# Tuning a minibinder against a Bacillales transcriptional regulator

The target was a transcriptional regulator from Bacillales, possibly a single domain of a larger protein. Its binding site spanned helices and loops, mostly near the end of the chain, and mixed aromatic and other nonpolar side chains with polar and charged ones.

Target sequence: MTRQELQKLLTKKRTNLGYTHQEIADLLGTGITRQYYGMIEKGERRPSVNIAKKLGELLGINWTVFFE

The starting binder, a helical miniprotein of 88 residues: QSELDRLIDGLAERFARVFRRLRVSRSVRRKVLQAFGDVVAHVKSPEEFIRRMRELLRKMLRSEEFREVARELRREFERLVEEWRRRQ

Predicted structure:
């Protein structure tokens, strides 16, 4: 999956659920910043496998998209 | 558990790089990553992770669909394991 495809998918899933970047960061856990999530959503940072799985569960996507 | 997480994350990153370098099909990438994720879900130690990953990669080498990518993934995996072992 290209960086642009990933960003489009993540943005769509998040906004359809009505979450801001801050709200996603809060749901991911202590110490996760909205800036960190923002970088993941833009495809600028690849998450750890643990964070990828949490995001997959939260957004209803297959976590493997972060490593394709 | 920190050592296990480092191995898991390090291998996932190497897999992603191999997929791009070899231009692996999206279907094959998903199947490989799903099998990798299944291993991750069931292991509790670096040694168990290494053992089960070797088993997975050996199985993939026997499959025509996965053979080419499995050769490269195994090469990267064994390099990662060697690096980890030197740090012990």
């Amino acid at each position: 999956m290209t960086r642009q495809e990933l960003q489009k998918l993540l943005t769509k899933k998040r906004t359809n659920l009505g979450y801001t970047h801050q709200e996603i960061a809060d749901l991911l856990g202590t110490g996760i910043t909205r800036q960190y999530y923002g970088m993941i959503e833009k495809g600028e940072r690849r998450p750890s496998v643990n964070i990828a799985k949490k995001l997959g569960e939260l957004l209803g996507i297959n976590w493997t998209v972060f490593f394709e | 558990q920190s050592e296990l997480d480092r191995l898991i994350d390090g291998l996932a990153e190497r897999f992603a790089r191999v997929f791009r370098r070899l231009r692996v099909s999206r279907s094959v990438r998903r199947k490989v990553l799903q099998a990798f994720g299944d291993v991750v879900a069931h292991v509790k130690s670096p040694e168990e992770f290494i053992r089960r990953m070797r088993e997975l990669l050996r199985k993939m080498l026997r499959s025509e669909e996965f053979r080419e990518v499995a050769r490269e993934l195994r090469r990267e995996f064994e390099r990662l394991v060697e690096e980890w072992r030197r740090r012990q």

At the outset, the binder's first helix lay against target Arg46, Ser48, Val49 and Phe67, while its second reached Glu5, Thr64, Phe67 and Glu68. A script chose the swaps and applied them to the working design, meaning the best one so far. Every structure and every shift in binding described here came from computation, with nothing measured in a lab.

## Design 1: Leu33 to Lys

Leu33, on the binder's second helix, rested against target Thr64, Phe67 and Glu68 before it was swapped for lysine. Predicted affinity was far lower, and the variant could not be placed reliably on the target. A charged side chain was probably a poor match for this largely nonpolar spot. The starting binder remained the working design.

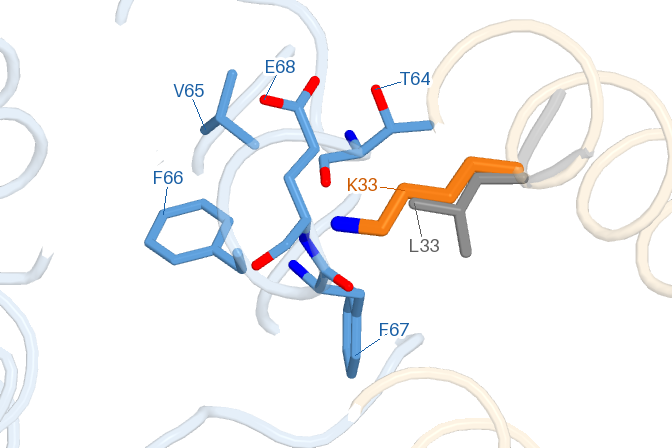
Leu33 to Lys, laid onto the earlier pose near target Thr64, Phe67 and Glu68, with the old side chain gray, the new one orange and target residues blue. The close-ups each come from a single predicted structure, whose polar contacts are dashed; some don't hold up in repeat predictions, and the text doesn't count them.

## Design 2: Ala16 to Glu and Arg29 to Lys

In the binder, Ala16 on the first helix touched target Phe67, and Arg29 on the second leaned on Glu68. Swapping both gave much lower predicted affinity and no trustworthy pose. Glutamate may have been unwelcome beside an aromatic ring and the acidic Glu68, although the two swaps could not be judged separately.

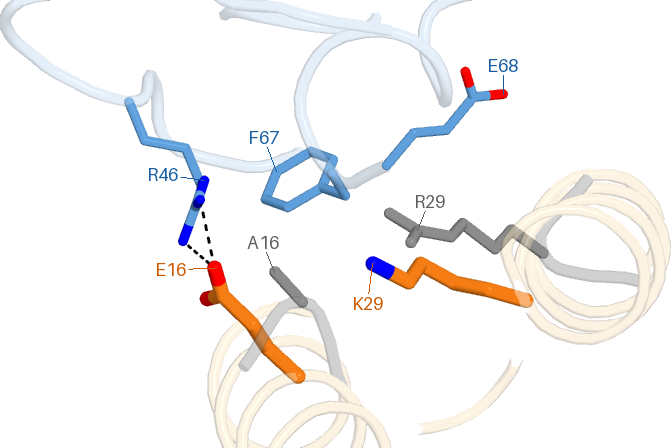
Ala16 to Glu and Arg29 to Lys, with target Arg46, Phe67 and Glu68.

## Design 3: Ile8 to Leu

Binder Ile8, early in the first helix, sat against target Val49. With leucine there, predicted affinity was higher, and this became the working design.

Leu8 still met Val49. Elsewhere, binder Asp5 gained a hydrogen bond to target Asn50, Arg30 settled against Glu68 and Phe36 reached Trp63, while Ala16 and Arg29 lost their contacts. Leucine branches farther from the backbone than isoleucine, which may have let the helices seat differently.

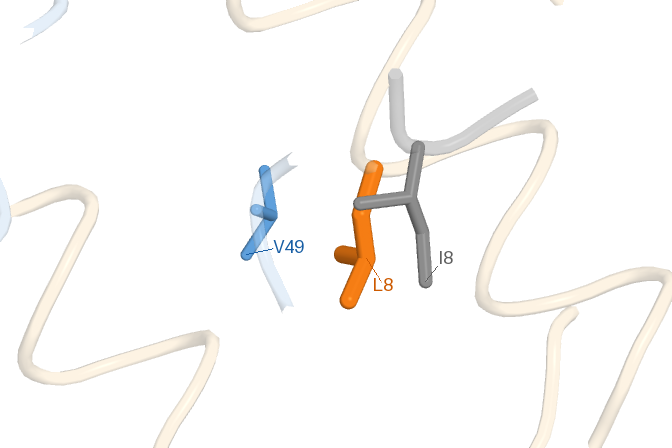
Ile8 to Leu, beside target Val49.

## Design 4: Asp9 to Phe

The binder's neighboring Asp9 touched target Ser48 and hydrogen-bonded to the backbone of Val49. Predicted affinity came out lower with phenylalanine. The binder adopted a different pose, with Phe9 against target Leu59 and Gly60. A phenyl ring cannot stand in for aspartate's hydrogen-bonding oxygens, so the swap probably removed an anchor for the original arrangement.

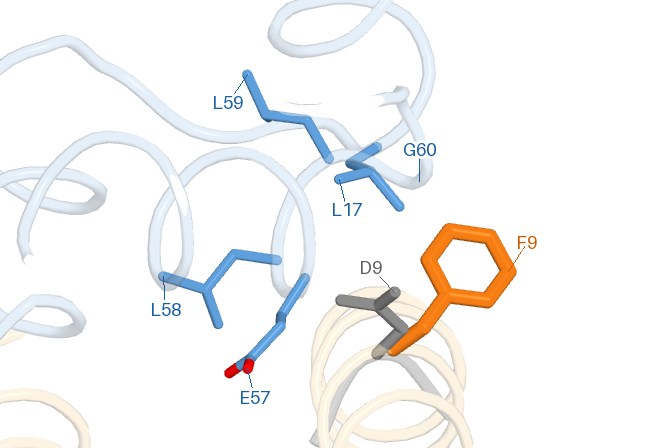
Asp9 to Phe, with the old binder laid onto the new pose near target Leu59 and Gly60.

## Design 5: Glu3 to Ala and Phe19 to Lys

Both swaps fell on the binder's first helix, where Glu3 had no lasting contact and Phe19 only grazed target Phe67 and Glu68. The pair produced higher predicted affinity and was carried forward.

Ala3 stayed out of the interface, but Lys19 lay along Glu68 and hydrogen-bonded to the backbone of both Phe67 and Glu68. The recently gained contacts of binder Asp5 and Phe36 disappeared. Lysine's long, positive side chain plausibly suited the acidic end of the target chain, though Ala3 may also have contributed.

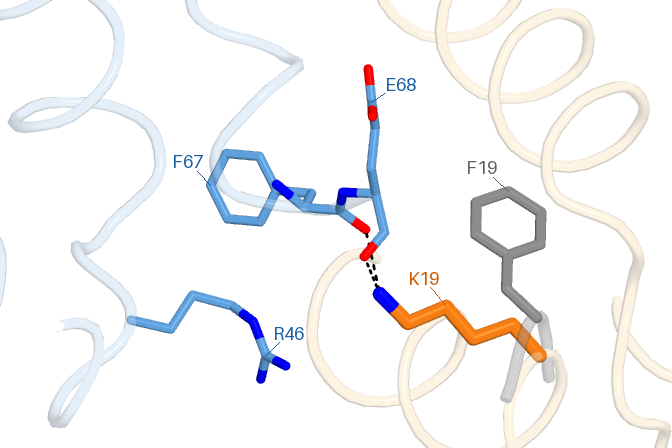
Phe19 to Lys, with target Arg46, Phe67 and Glu68.

## Design 6: Phe15 to Leu and Arg30 to Lys

Binder Phe15, on the first helix, brushed target Phe67, while Arg30, on the second, pressed against Glu68 and formed a salt bridge with it. This variant's predicted affinity was far lower.

Leu15 made no consistent contact, Lys30 hardly reached Glu68, and binder Lys19 lost its bond to the Phe67 backbone. Both replacements may have lacked the necessary reach. Keeping a positive charge at position 30 did not preserve the salt bridge.

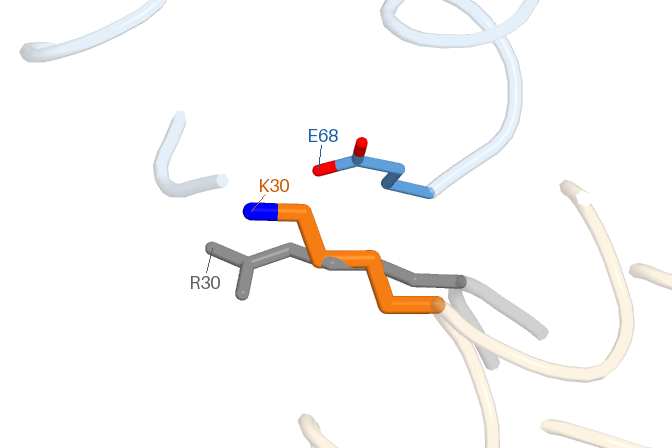
Arg30 to Lys, next to target Glu68.

## Design 7: Lys19 to Asn and Gly37 to Ala

Binder Lys19 held the backbone of target Phe67 and Glu68, and Gly37, on the second helix, made only glancing contact with Trp63. Together, the swaps left predicted affinity lower.

Asn19 fell out of contact. Ala37 nestled against Trp63 and binder Leu33 picked up contact with target Thr64, but binder Val40 lost Trp63. Asparagine was probably too short to do lysine's job, although this design alone could not assign the loss.

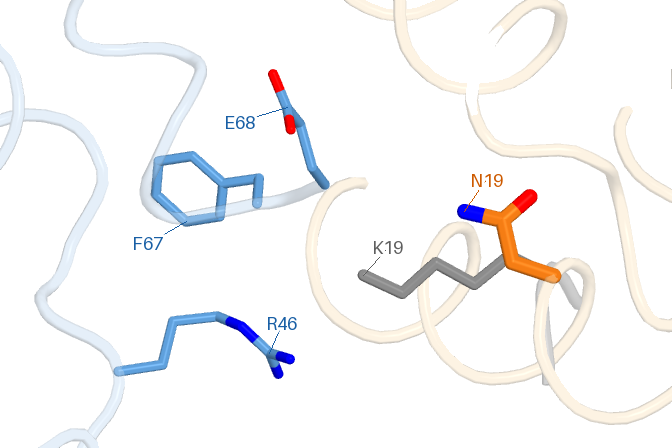
Lys19 to Asn, with target Arg46, Phe67 and Glu68.

## Design 8: Lys19 to Met and Arg62 to Glu

Binder Lys19, bonded to the end of the target chain, was swapped along with Arg62, a third-helix residue with no regular target partner. The result was lower predicted affinity.

Met19 merely skimmed target Phe67, and Glu62 stayed unengaged. Binder Asp5 and Phe36 regained target Asn50 and Trp63, respectively. Methionine has roughly lysine's length without its charged amine, which suggested that length alone was insufficient, though the charge reversal at position 62 may have mattered too.

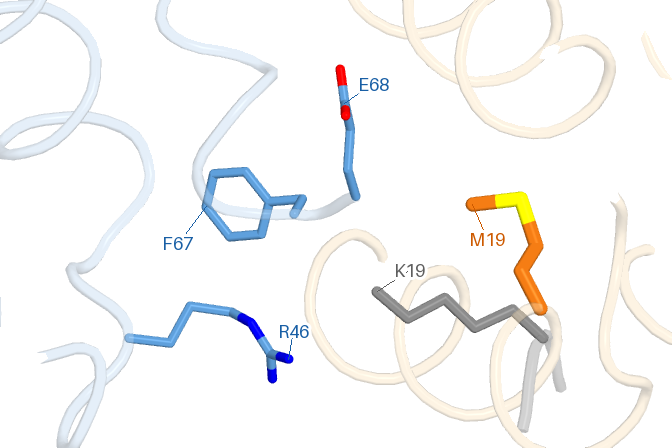
Lys19 to Met, with target Arg46, Phe67 and Glu68.

## Design 9: Gly37 to Ala

Binder Gly37, in faint contact with target Trp63, was now swapped on its own. Predicted affinity was higher, and Ala37 joined Ala3, Leu8 and Lys19 in the working design.

The new methyl group rested on Trp63, and binder Leu33 gained contact with target Thr64. Alanine likely filled a small gap and may also have steadied the helix. This result pointed to Asn19 as the liability in design 7.

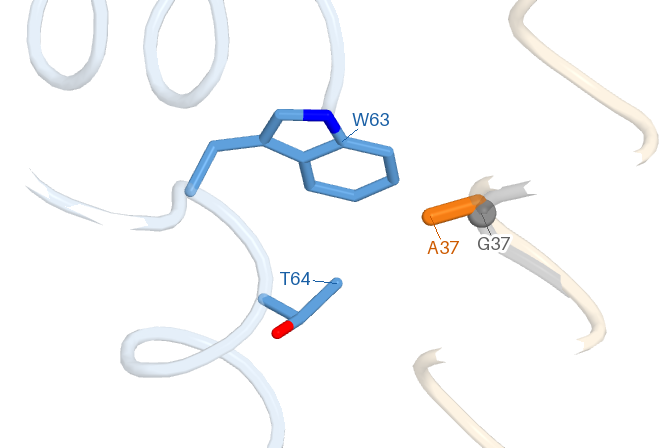
Gly37 to Ala, beside target Trp63 and Thr64.

## Design 10: Asp5 to Thr and Glu13 to Ser

On the working design's first helix, Asp5 had no persistent contact, and Glu13 by now only brushed target Arg46. Replacing them made predicted affinity much lower.

Thr5 hydrogen-bonded to target Asn50 and Ser13 still brushed Arg46, so the contacts did not explain the drop. One possibility was that the helix suffered, since threonine and serine are both weak helix formers.

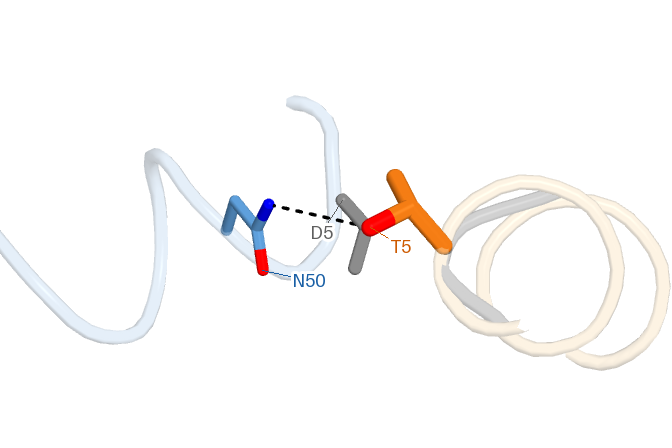
Asp5 to Thr, next to target Asn50.

## Design 11: Leu33 to Phe and Ala37 to Gly

Along the binder's second helix, Leu33 fitted against target Thr64, Phe67 and Glu68, and Ala37 against Trp63. Far lower predicted affinity followed the double swap, and no dependable pose emerged. Earlier designs had docked with Gly37, so the bulkier ring at position 33 was the likelier reason for the lost pose.

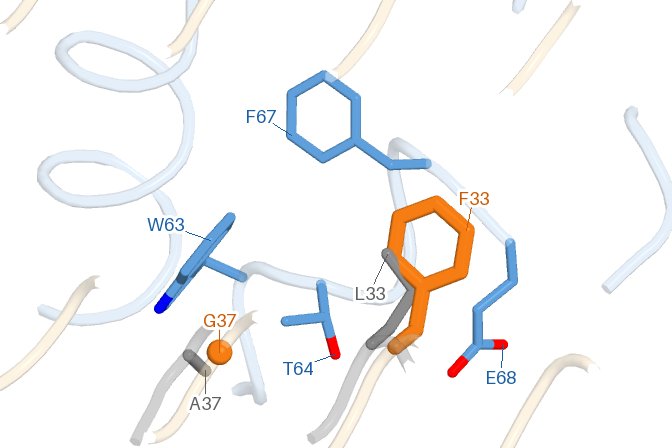
Leu33 to Phe and Ala37 to Gly, with target Trp63, Thr64, Phe67 and Glu68.

## Design 12: Ala37 to Asp

Here aspartate replaced binder Ala37, whose methyl group lay on target Trp63. Predicted affinity ended up much lower.

Asp37 kept that contact and even hydrogen-bonded to Trp63, but binder Gln34 lost its hydrogen bond to target Asn62. Stripping water from a carboxylate beside an aromatic ring probably cost more than the new bond returned.

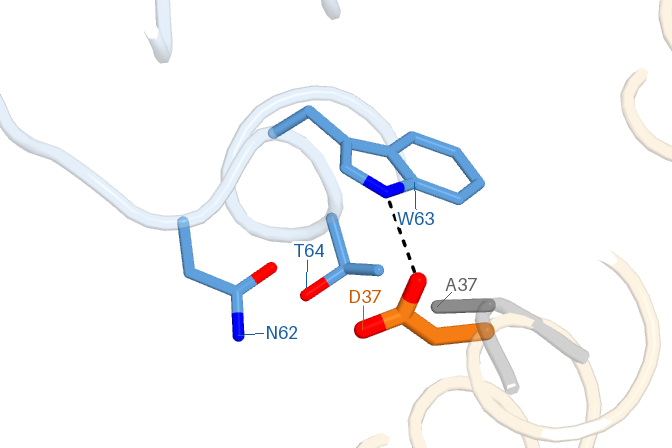
Ala37 to Asp, with target Asn62, Trp63 and Thr64.

## Design 13: Asp9 to Thr and Phe15 to Tyr

Binder Asp9 engaged target Ser48 and the Val49 backbone, while Phe15 lightly touched Phe67. With threonine and tyrosine in their places, predicted affinity was far lower.

Both new residues kept the old contacts. Binder Asp5 gained packing and a backbone hydrogen bond at target Asn50, while binder Arg30 stopped resting on Glu68. These modest changes offered no clear explanation for so large a loss.

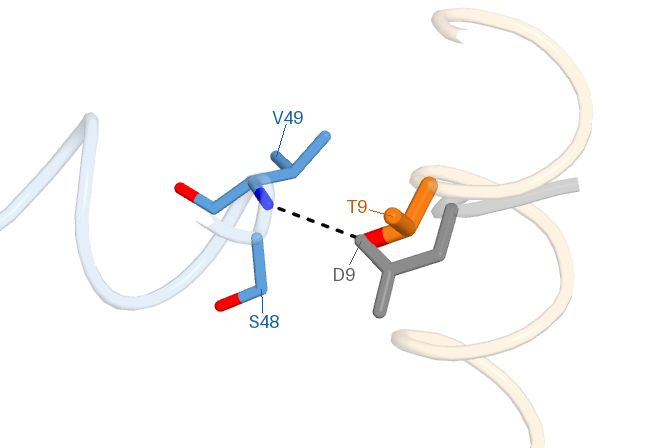
Asp9 to Thr, beside target Ser48 and Val49.

## Design 14: Lys19 to Ile

This single swap replaced binder Lys19, the hydrogen-bond partner of the target backbone at Phe67 and Glu68. It sent predicted affinity far lower.

Ile19 had no stable contact, and binder Arg30 no longer lay against Glu68. A salt bridge from binder Glu13 to target Arg46 did not compensate, nor did contacts from Ala16 to Phe67 and Phe36 to Trp63. This was the cleanest evidence for the value of Lys19, probably because its amine could bond to the end of the target chain.

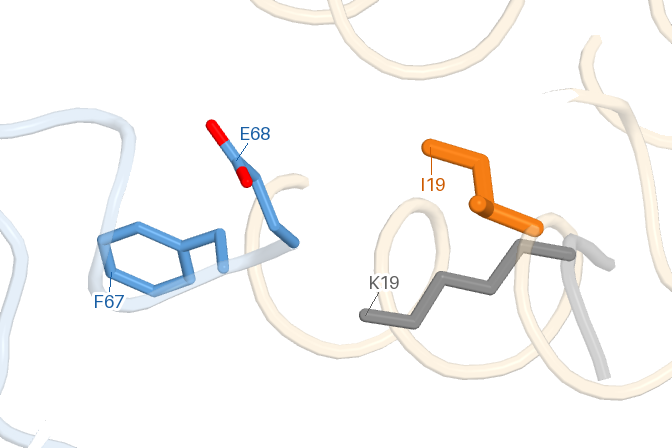
Lys19 to Ile, with target Phe67 and Glu68.

## Design 15: Lys19 to Glu and Leu33 to Ile

Binder Lys19 and Leu33 met target Phe67 and Glu68 from different helices, with Leu33 also touching Thr64. Predicted affinity was much lower after these swaps, and the binder's placement became uncertain. Glu19 may have been repelled by Glu68, and isoleucine's shape may have fitted poorly, but their shares of the loss were unknown.

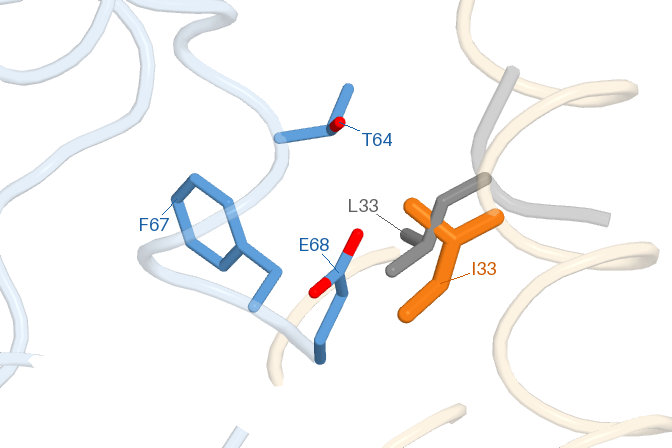
Leu33 to Ile, with target Thr64, Phe67 and Glu68.

## Design 16: Leu8 to Arg and Lys19 to Arg

Arginine replaced both binder Leu8, which sat on target Val49, and Lys19, which bonded to the backbone of Phe67 and Glu68. The outcome was far lower predicted affinity, without a credible pose. Putting a charge against the nonpolar Val49 seemed the harsher change, although arginine's broad tip might also have been awkward at position 19.

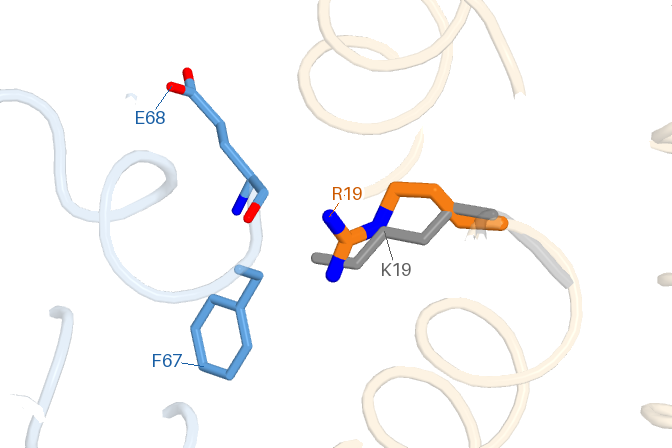
Lys19 to Arg, with target Phe67 and Glu68.

## Design 17: Arg26 to Glu and Leu33 to Lys

On the binder's second helix, Arg26 formed a salt bridge with target Glu5, and Leu33 covered Thr64, Phe67 and Glu68. This pair of swaps yielded much lower predicted affinity and no well-defined pose. Lys33 alone had done the same in design 1, so the result said little about Glu26.

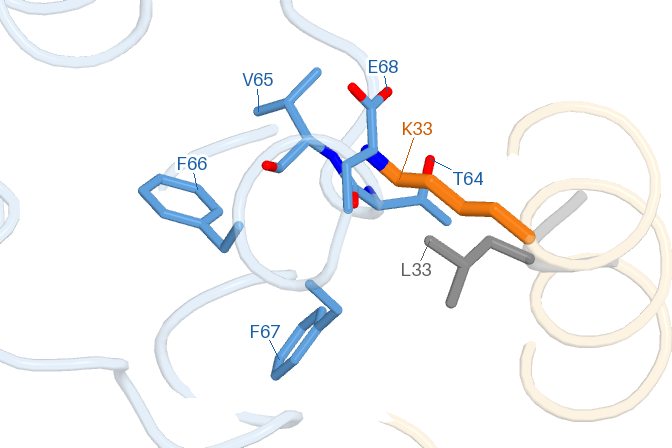
Leu33 to Lys, laid onto the earlier pose near target Thr64, Phe67 and Glu68.

## Design 18: Lys19 to Leu and Arg26 to Glu

These swaps altered the binder's links to both ends of the target chain, from Lys19 to Phe67 and Glu68 and from Arg26 to Glu5. Predicted affinity was lower than the working design's.

Neither new residue held a contact, and binder Arg30 lost its packing against Glu68. Binder Glu13 gained a salt bridge to target Arg46, Ala16 met Phe67, and Arg20 hydrogen-bonded to the Glu68 backbone. Arg20 may have partly covered for the missing lysine, making the loss milder than in design 14.

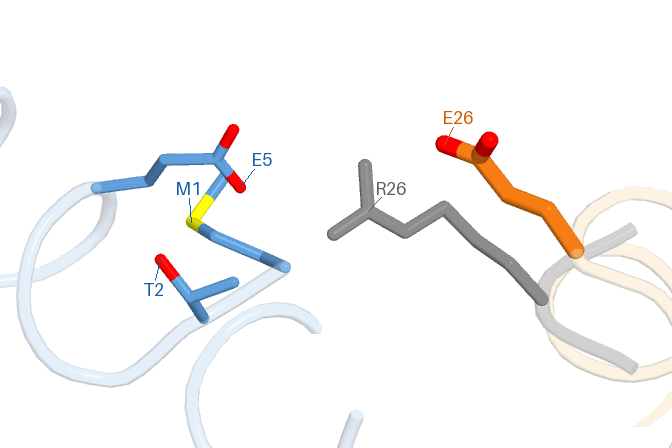
Arg26 to Glu, near target Met1, Thr2 and Glu5.

## Design 19: Phe15 to Trp and Ala16 to Val

Neighbors on the binder's first helix, Phe15 and Ala16 made only light contact with target Phe67 and Arg46, respectively. Enlarging both gave higher predicted affinity, and the swaps were kept.

Trp15 hydrogen-bonded to the Phe67 backbone, and Val16 rested against Arg46. Binder Lys19 gave up its bond to Phe67 but kept hold of Glu68, while Arg30 retained only its salt bridge. Tryptophan's ring NH apparently took over a bond that phenylalanine could not make, and valine added nonpolar surface. Either or both could have driven the gain.

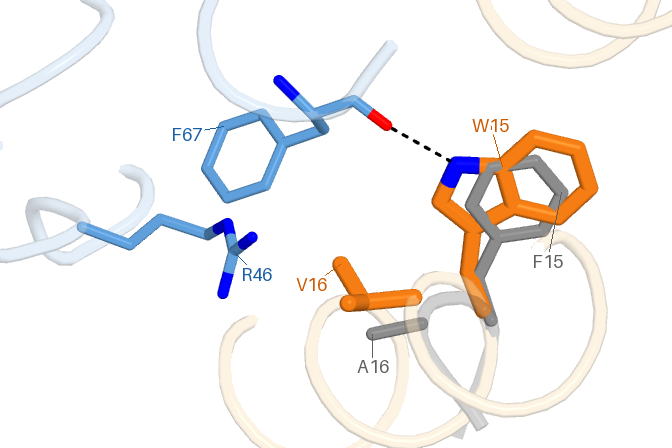
Phe15 to Trp and Ala16 to Val, with target Arg46 and Phe67.

## The resulting binder

Design 19 was the best overall, with far higher predicted affinity than the start and a confidently modelled interface. It carried Glu3 to Ala, Ile8 to Leu, Phe15 to Trp, Ala16 to Val, Phe19 to Lys and Gly37 to Ala.

Final sequence: QSALDRLLDGLAERWVRVKRRLRVSRSVRRKVLQAFADVVAHVKSPEEFIRRMRELLRKMLRSEEFREVARELRREFERLVEEWRRRQ

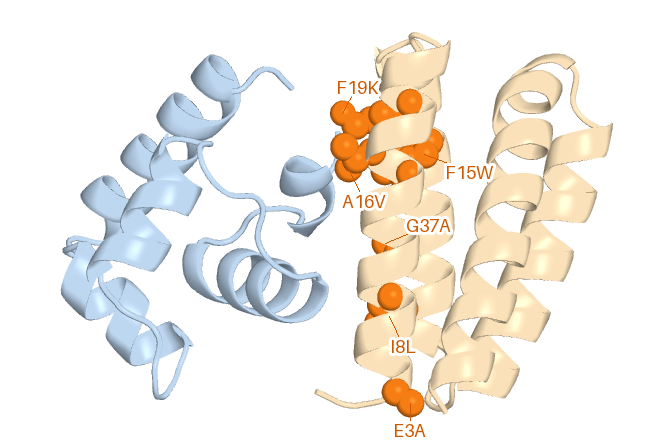
The whole final complex, with the target pale blue, the binder pale orange and side chains that differ from the start as orange spheres.

## What this target wants from a binder

The predictions favored closely fitted nonpolar side chains at the heart of the interface: binder Leu8 against target Val49, Leu33 against Thr64, Phe67 and Glu68, and a small Ala37 against Trp63. Binder Ala12 on Phe67 and Val40 on Lys53 and Trp63 extended that surface, though neither was varied.

Around it, they favored hydrogen-bond donors and positive charge facing the end of the target chain. Binder Lys19 had the strongest support, while Arg30 and the pairing of Trp15 with Val16 were tested only in double swaps. The preferred designs also kept binder Asp9 on the target's Val49 backbone and Arg26 opposite Glu5.

The predictions argued against lysine at binder position 33, aspartate or glycine at 37, phenylalanine at 9, and short or nonpolar side chains at 19. Designs with other replacements for Leu33, or arginine at position 8, also fared poorly, though always alongside a second swap. An added hydrogen bond was no guarantee of higher predicted affinity, which seemed to depend just as much on whether a side chain's size and charge suited its surroundings.